# Minibinder mutations against an anti-sigma factor antagonist

The target is an anti-sigma factor antagonist from Acidimicrobiia.

Target sequence: MTQPEDLLTIETSDHGLRAVGEIDAHTAPTLAAAIDAAAPTVRLDLSGVEFVDSSGLRVLIDAHQRLQEAGGSLTLATPSAAVRRLLEISGVDDYLVVEA

Starting binder sequence: SSEYAEEFEQFLKGVVKGVIEKRGSPNFPEFKRLALEAVREKYEYLVSDPGFRELDPEDRYEFKEGFDVAEILIEYLN

Predicted starting complex, target first:
Amino acid sequence: MTQPEDLLTIETSDHGLRAVGEIDAHTAPTLAAAIDAAAPTVRLDLSGVEFVDSSGLRVLIDAHQRLQEAGGSLTLATPSAAVRRLLEISGVDDYLVVEA
Amino acid sequence: SSEYAEEFEQFLKGVVKGVIEKRGSPNFPEFKRLALEAVREKYEYLVSDPGFRELDPEDRYEFKEGFDVAEILIEYLN
Repeated sequence: MTQPEDLLTIETSDHGLRAVGEIDAHTAPTLAAAIDAAAPTVRLDLSGVEFVDSSGLRVLIDAHQRLQEAGGSLTLATPSAAVRRLLEISGVDDYLVVEA
Repeated sequence: SSEYAEEFEQFLKGVVKGVIEKRGSPNFPEFKRLALEAVREKYEYLVSDPGFRELDPEDRYEFKEGFDVAEILIEYLN
């Protein structure tokens, strides 16, 4: 069952998960649940994500640690320029795994 | 703008890296507390600067979010 239609949608493919919409305090639980369901090795495509705030990044940070503890991984793919900038300013891009 | 981004980005990267590297040390709780204080004090310094106040709202938001994310990561680490 999809989350509220105008906030965040998670698509599943052969290449992992793709998030479309916004990641914030309201939608963060939907993202967390999708990552947990796809564990332990998760590739998350962020190309459809227009907005992420600190609450959204908290989910990614927590998921990164949880998956590593389970022997898996979380890899972020194709973050938008805005999302990349937030990761860079915060220094979190050295902590999370972002595809080249 | 770019002059503020470079200064504060390097500050945040340094603090975050330091906290990550200190995990598991005997003094980690104290180091973590001091790191959080440093991040908060640095943000207060930034917002008090006239040059920062003249930035577009979108630029100011990016800085605020960057500091918030760094703080969240530091608080989360054990």

All structures and effects described here come from computational prediction, not measurement.

## 1. I72H

With I72H, in binder helix 4, predicted affinity rises. Ile72 packs against the target's Ser54 and Arg58, whereas histidine only grazes Ser54. The binder shifts, bringing its Ile20 onto target Ile61 and its Lys13 onto target Gly91 and Asp94. The gain may come from this repositioning. The variant becomes the parent sequence.

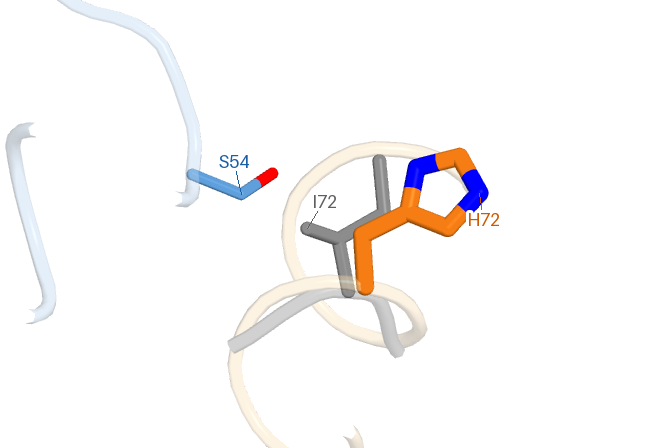
I72H near target Ser54, with the old binder overlaid on the new pose, the old side chain gray, the new one orange and target residues blue. Here and below, any dashes link polar atoms that lie close in one sampled model; the discussion ignores those that don't recur across predictions.

## 2. K13Y

K13Y, in binder helix 1, has a strongly negative predicted effect. Lys13 forms salt bridges with target Asp93 and Asp94 and rests against Gly91. Tyrosine leaves no reliable binding pose, suggesting that this acidic patch needs a positive partner.

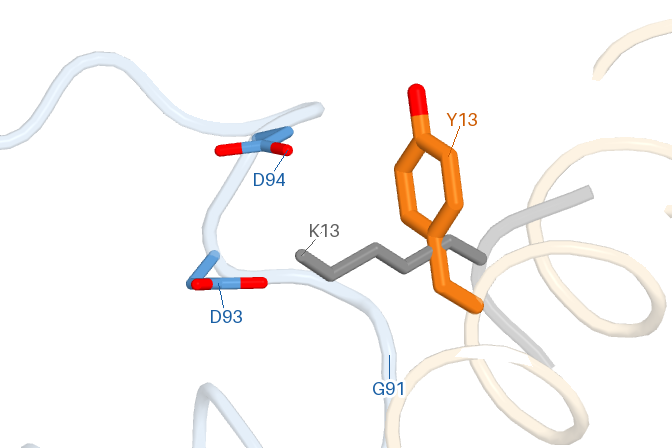
K13Y with target Gly91, Asp93 and Asp94.

## 3. V69A

The helix 4 mutation V69A reduces predicted binding. Val69 packs against target Leu86 and makes a backbone hydrogen bond to Ser54. Alanine barely reaches either, so the shorter side chain probably leaves hydrophobic space unfilled.

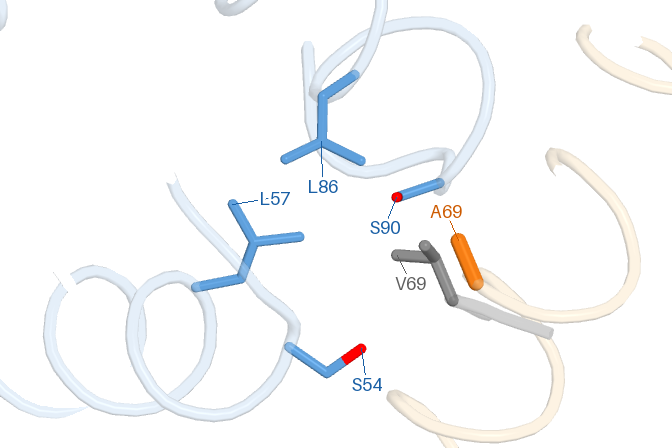
V69A with target Ser54, Leu57, Leu86 and Ser90.

## 4. E9F

E9F, in helix 1, leaves predicted binding essentially unchanged. Glu9 forms a salt bridge with target Arg85 and lies against Glu88 and Ile89. Phenylalanine keeps only the Ile89 contact, so the salt bridge appears dispensable.

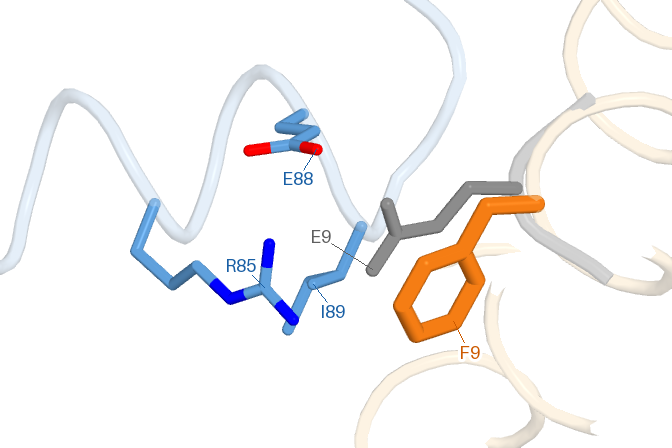
E9F with target Arg85, Glu88 and Ile89.

## 5. E9Y

The predicted effect of E9Y is neutral. Tyrosine replaces the salt bridge to target Arg85 with a hydrogen bond and still packs against Glu88 and Ile89. All three side chains tried here touch Ile89, which may be all the position requires. The parent sequence keeps Glu9.

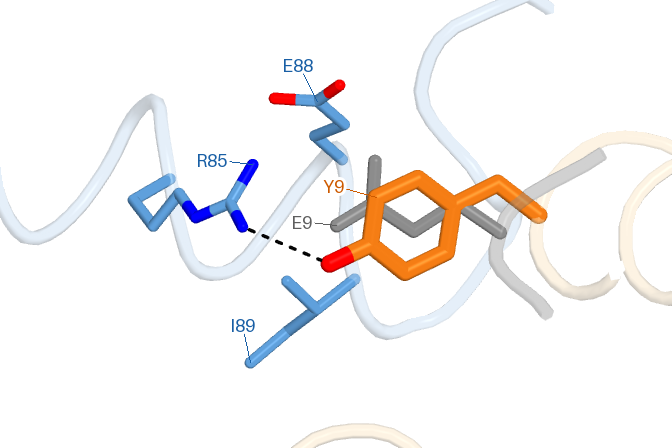
E9Y with target Arg85, Glu88 and Ile89.

## 6. I20M and V69W

Combining I20M in helix 1 with V69W in helix 4 makes predicted affinity fall sharply. In the parent sequence, Ile20 contacts target Ile61 and Tyr95, and Val69 contacts target Leu86. The variant has no convincing docked arrangement. Tryptophan may be too bulky for the site, but its effect cannot be separated from methionine's.

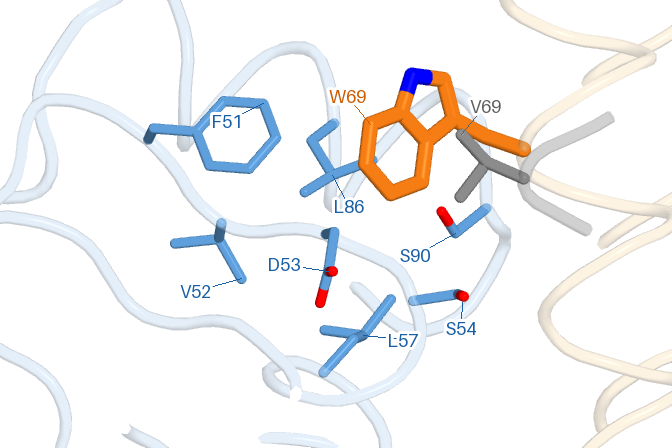
V69W with target residues including Phe51, Ser54, Leu57 and Leu86.

## 7. Y76A

Y76A, near the end of helix 4, gives a much better predicted binder. Tyr76 lies against target Ser54 and Ser55, with a backbone hydrogen bond to Arg58. In the variant the binder moves, and Ala76 makes a backbone hydrogen bond to target Gln65. Binder Leu12 and Phe63 gain packing on target Ser90 and Ile89, while binder Lys13 leaves Asp94. Removing the ring plausibly lets the helices settle more favorably. This is the new parent sequence.

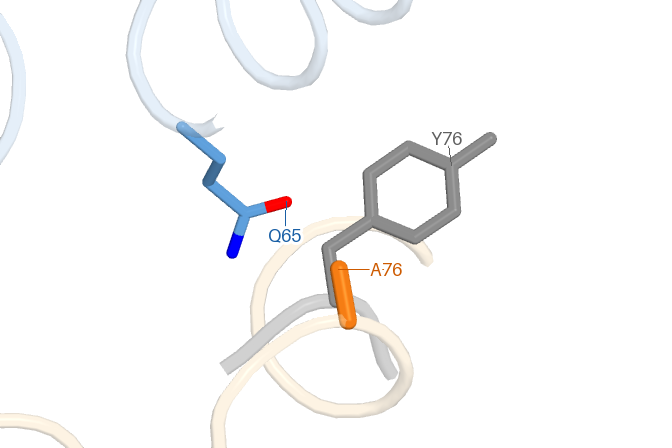
Y76A with target Gln65, the old binder overlaid on the new pose.

## 8. V69A

On the Ala76 parent sequence, V69A lowers predicted affinity. Val69 now nestles among target Ser54, Leu57, Leu86, Ser90 and Val92, while alanine packs only against Ile89. The pose changes, and binder Leu12 and Phe63 lose their recently gained contacts. Valine seems to hold this arrangement in place.

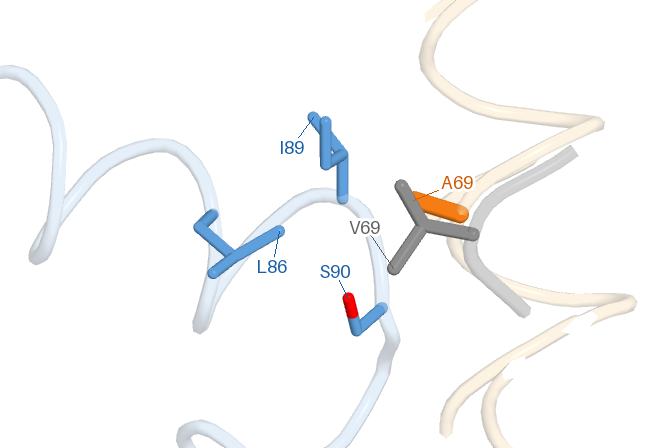
V69A with target Leu86, Ile89 and Ser90, the old binder overlaid on the new pose.

## 9. L12I and V69E

With L12I in helix 1 and V69E in helix 4, the binder is predicted to bind more weakly. Leu12 packs on target Ser90, which isoleucine only brushes. Glu69 keeps valine's contact with target Leu86 and adds Ile89, but loses Leu57 and Val92 as the binder shifts. A charge probably suits this largely nonpolar pocket poorly, though either mutation could be responsible.

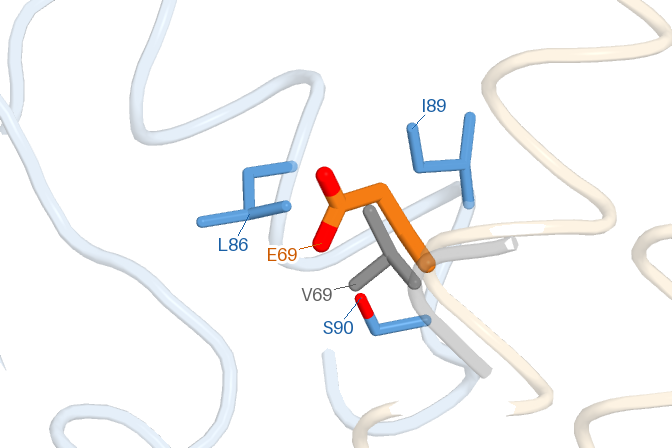
V69E with target Leu86, Ile89 and Ser90, the old binder overlaid on the new pose.

## 10. V16L

For V16L, in helix 1, the predicted effect is negative. Val16 sits against target Gly91, and leucine also reaches Val92. However, the pose shifts, pulling binder Leu12 off target Ser90 and binder Phe63 off target Ile89. Glycine allows a close approach, and the longer leucine may obstruct it.

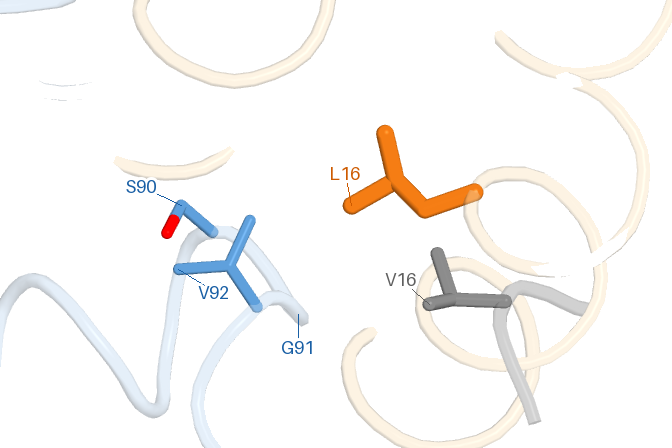
V16L with target Ser90, Gly91 and Val92.

## 11. V69Q

V69Q yields a poorer predicted binder. Of valine's target partners, glutamine retains only Leu86, and the binder again moves and loses its Leu12 and Phe63 contacts. Even without a charge, a longer polar side chain appears ill suited to this pocket.

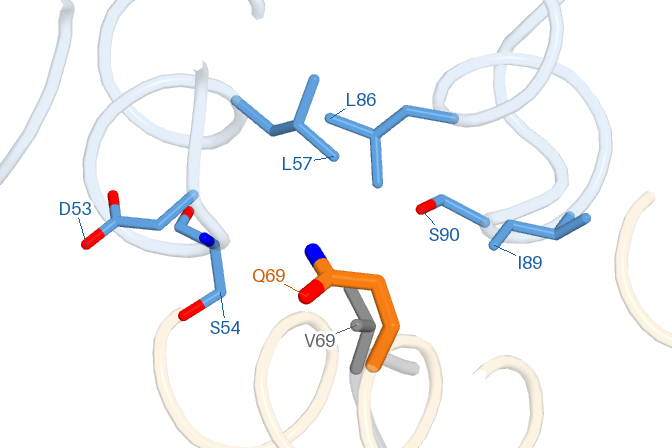
V69Q with target residues including Ser54, Leu57 and Leu86, the old binder overlaid on the new pose.

## 12. E62M and V69A

When E62M and V69A are combined in helix 4, predicted binding is improved. Glu62 forms a salt bridge with target Arg85, whereas methionine packs against both Arg85 and Leu86. Ala69 keeps valine's contacts with target Ser54 and Leu57 but loses Leu86, Ser90 and Val92.

V69A alone is unfavorable on this same parent sequence, so the gain points to Met62. Its flexible, nonpolar side chain may supply the Leu86 packing that alanine gives up. Both mutations are carried forward.

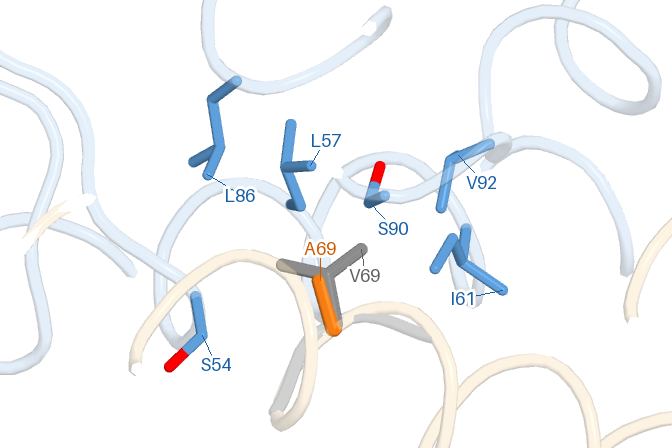
V69A with target residues including Ser54, Leu57, Leu86 and Val92.

## 13. A76K

Predicted affinity holds steady with A76K. Lysine preserves the backbone hydrogen bond to target Gln65 and adds a salt bridge to Asp62, while binder Asp68 pairs with target Arg58. These charge pairs bring no clear benefit, perhaps because water competes for them. Ala76 stays.

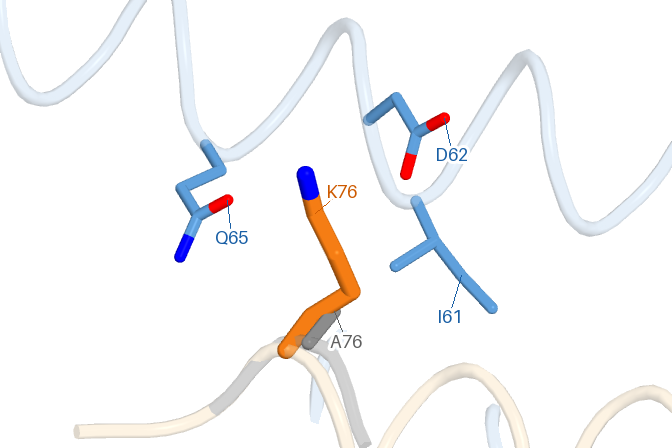
A76K with target Ile61, Asp62 and Gln65.

## 14. G66A

With G66A, in helix 4, the variant is predicted to bind more tightly. Gly66 scarcely touches target Leu86, Ile89 and Ser90, while alanine packs against Ile89 and Ser90. Binder Met62 also reaches Ile89, although binder Ala69 loses target Ser54. The added methyl group probably fills a small gap and may stabilize the helix. Ala66 joins the parent sequence.

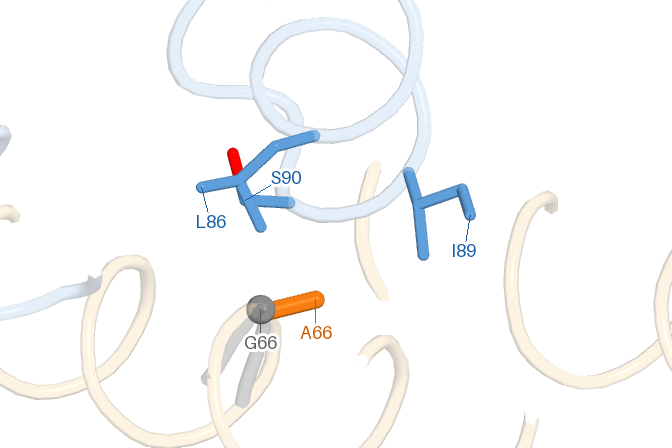
G66A with target Leu86, Ile89 and Ser90.

## 15. Q10N

Q10N, in helix 1, makes no appreciable difference to predicted binding. Neither amide side chain has a lasting contact with the target. Binder Lys13 loses its hydrogen bond to the backbone of target Glu88, apparently at little cost. Gln10 is retained.

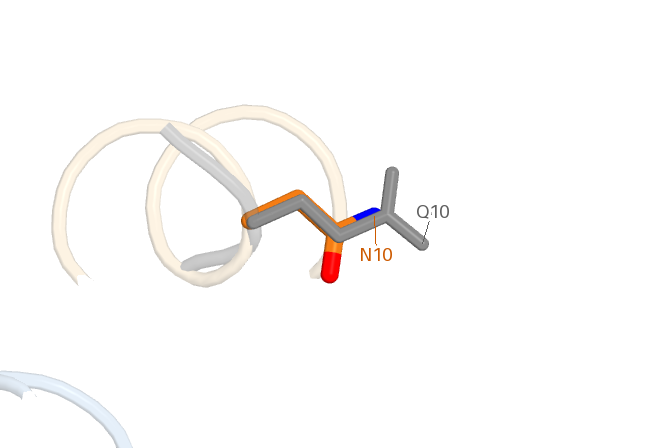
Q10N, with no target residue close enough to be drawn.

## 16. R60Q and L73A

Together, R60Q and L73A in helix 4 greatly reduce predicted binding. Position 60 makes no consistent target contact as either residue. Leu73 packs against target Ile61, Val92 and Tyr95, but alanine only skims this surface, and the binder shifts. Lost hydrophobic packing is the likelier cause, though this pair alone cannot establish it.

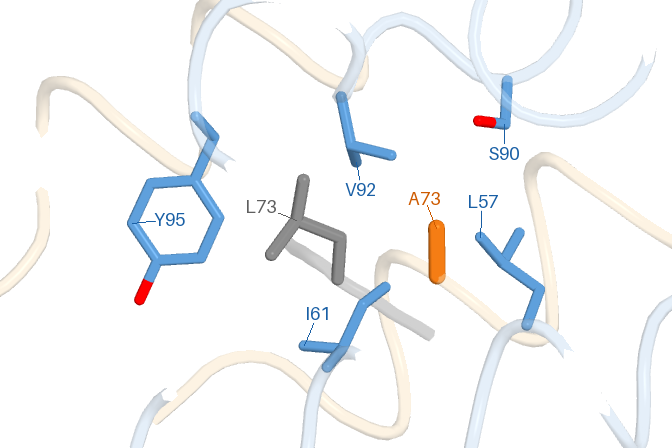
L73A with target Leu57, Ile61, Ser90, Val92 and Tyr95.

## 17. L73A

With L73A alone, predicted affinity falls steeply. Alanine again fails to replace leucine's packing on target Ile61, Val92 and Tyr95, and binder Met62 and Phe63 lose target Ile89. A new salt bridge from binder Glu75 to target Arg58 does not compensate. L73A is therefore enough to cause a large drop, suggesting that Leu73 is a hydrophobic anchor.

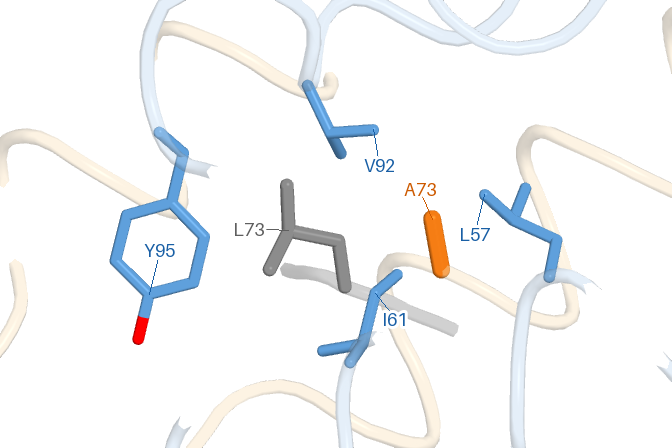
L73A with target Leu57, Ile61, Val92 and Tyr95.

## 18. N78Q

At the binder's C-terminus, N78Q has a neutral predicted effect. Neither asparagine nor the slightly longer glutamine engages the target steadily, and the parent sequence stays as it is.

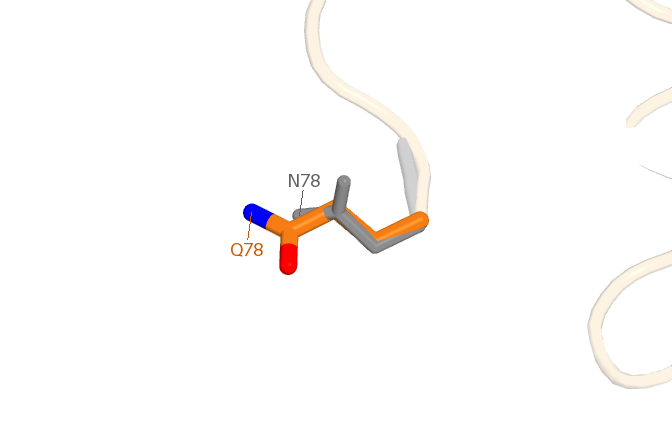
N78Q, with no target residue close enough to be drawn.

## 19. M62E and L77I

M62E in helix 4, paired with L77I in the terminal loop, produces a much poorer predicted binder. Glu62 restores the salt bridge to target Arg85 but gives up methionine's packing on Leu86 and Ile89. Ile77 loses leucine's contact with target Tyr95 and only grazes Arg58, and the pose shifts. The result fits the earlier preference for Met62, although either loss of nonpolar contact could contribute.

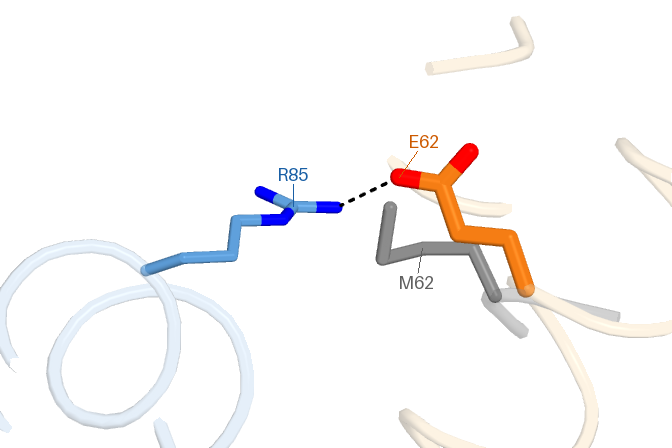
M62E with target Arg85, the old binder overlaid on the new pose.

## The resulting design

The best design is variant 14, carrying E62M, G66A, V69A, I72H and Y76A. It has a confidently modelled interface and is predicted to bind far more tightly than the starting binder.

Final binder sequence: SSEYAEEFEQFLKGVVKGVIEKRGSPNFPEFKRLALEAVREKYEYLVSDPGFRELDPEDRYMFKEAFDAAEHLIEALN

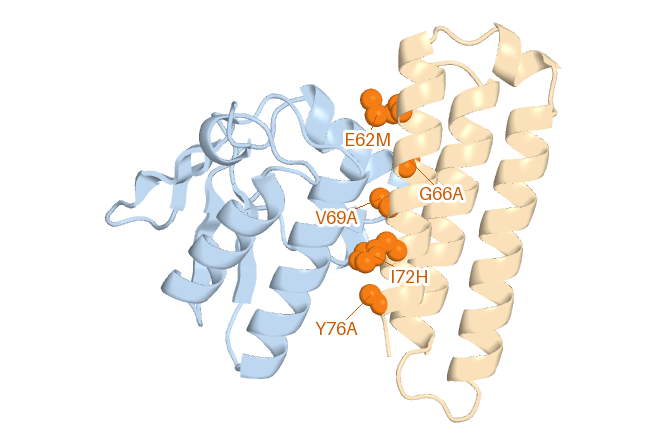
The final complex, with the target pale blue, the binder pale orange and side chains that differ from the start as orange spheres.

## What the target wants from a binder

The predictions favor nonpolar side chains of well-matched size along binder helix 4. Leu73 covers target Ile61, Val92 and Tyr95, with binder Leu77 also on Tyr95. Binder Met62, Phe63 and Ala66 converge on target Ile89, and Met62 also covers Leu86. Position 69, facing target Leu57, favors a compact hydrophobic residue: valine beats alanine when position 62 is glutamate, while alanine works alongside Met62.

Toward the end of this helix, the favored residues are His72, which in the final model hydrogen-bonds to target Asp62, and alanine or lysine at position 76, by target Gln65.

In binder helix 1, the predictions favor a positive Lys13 opposite target Asp93 and a compact Val16 against target Gly91. Binder Leu12 and Ile20 add packing on target Ile89 and Tyr95, respectively. Positions 9, 10 and 78 tolerate the substitutions tried.

The predictions argue against shortening Leu73, placing tyrosine at 13 or 76, lengthening Val16, or putting a long polar residue at 69. Tryptophan and glutamate at 69 are also suspect, though each appears only alongside another mutation. Extra salt bridges bring no clear predicted gain and appear to be a poor substitute for hydrophobic packing.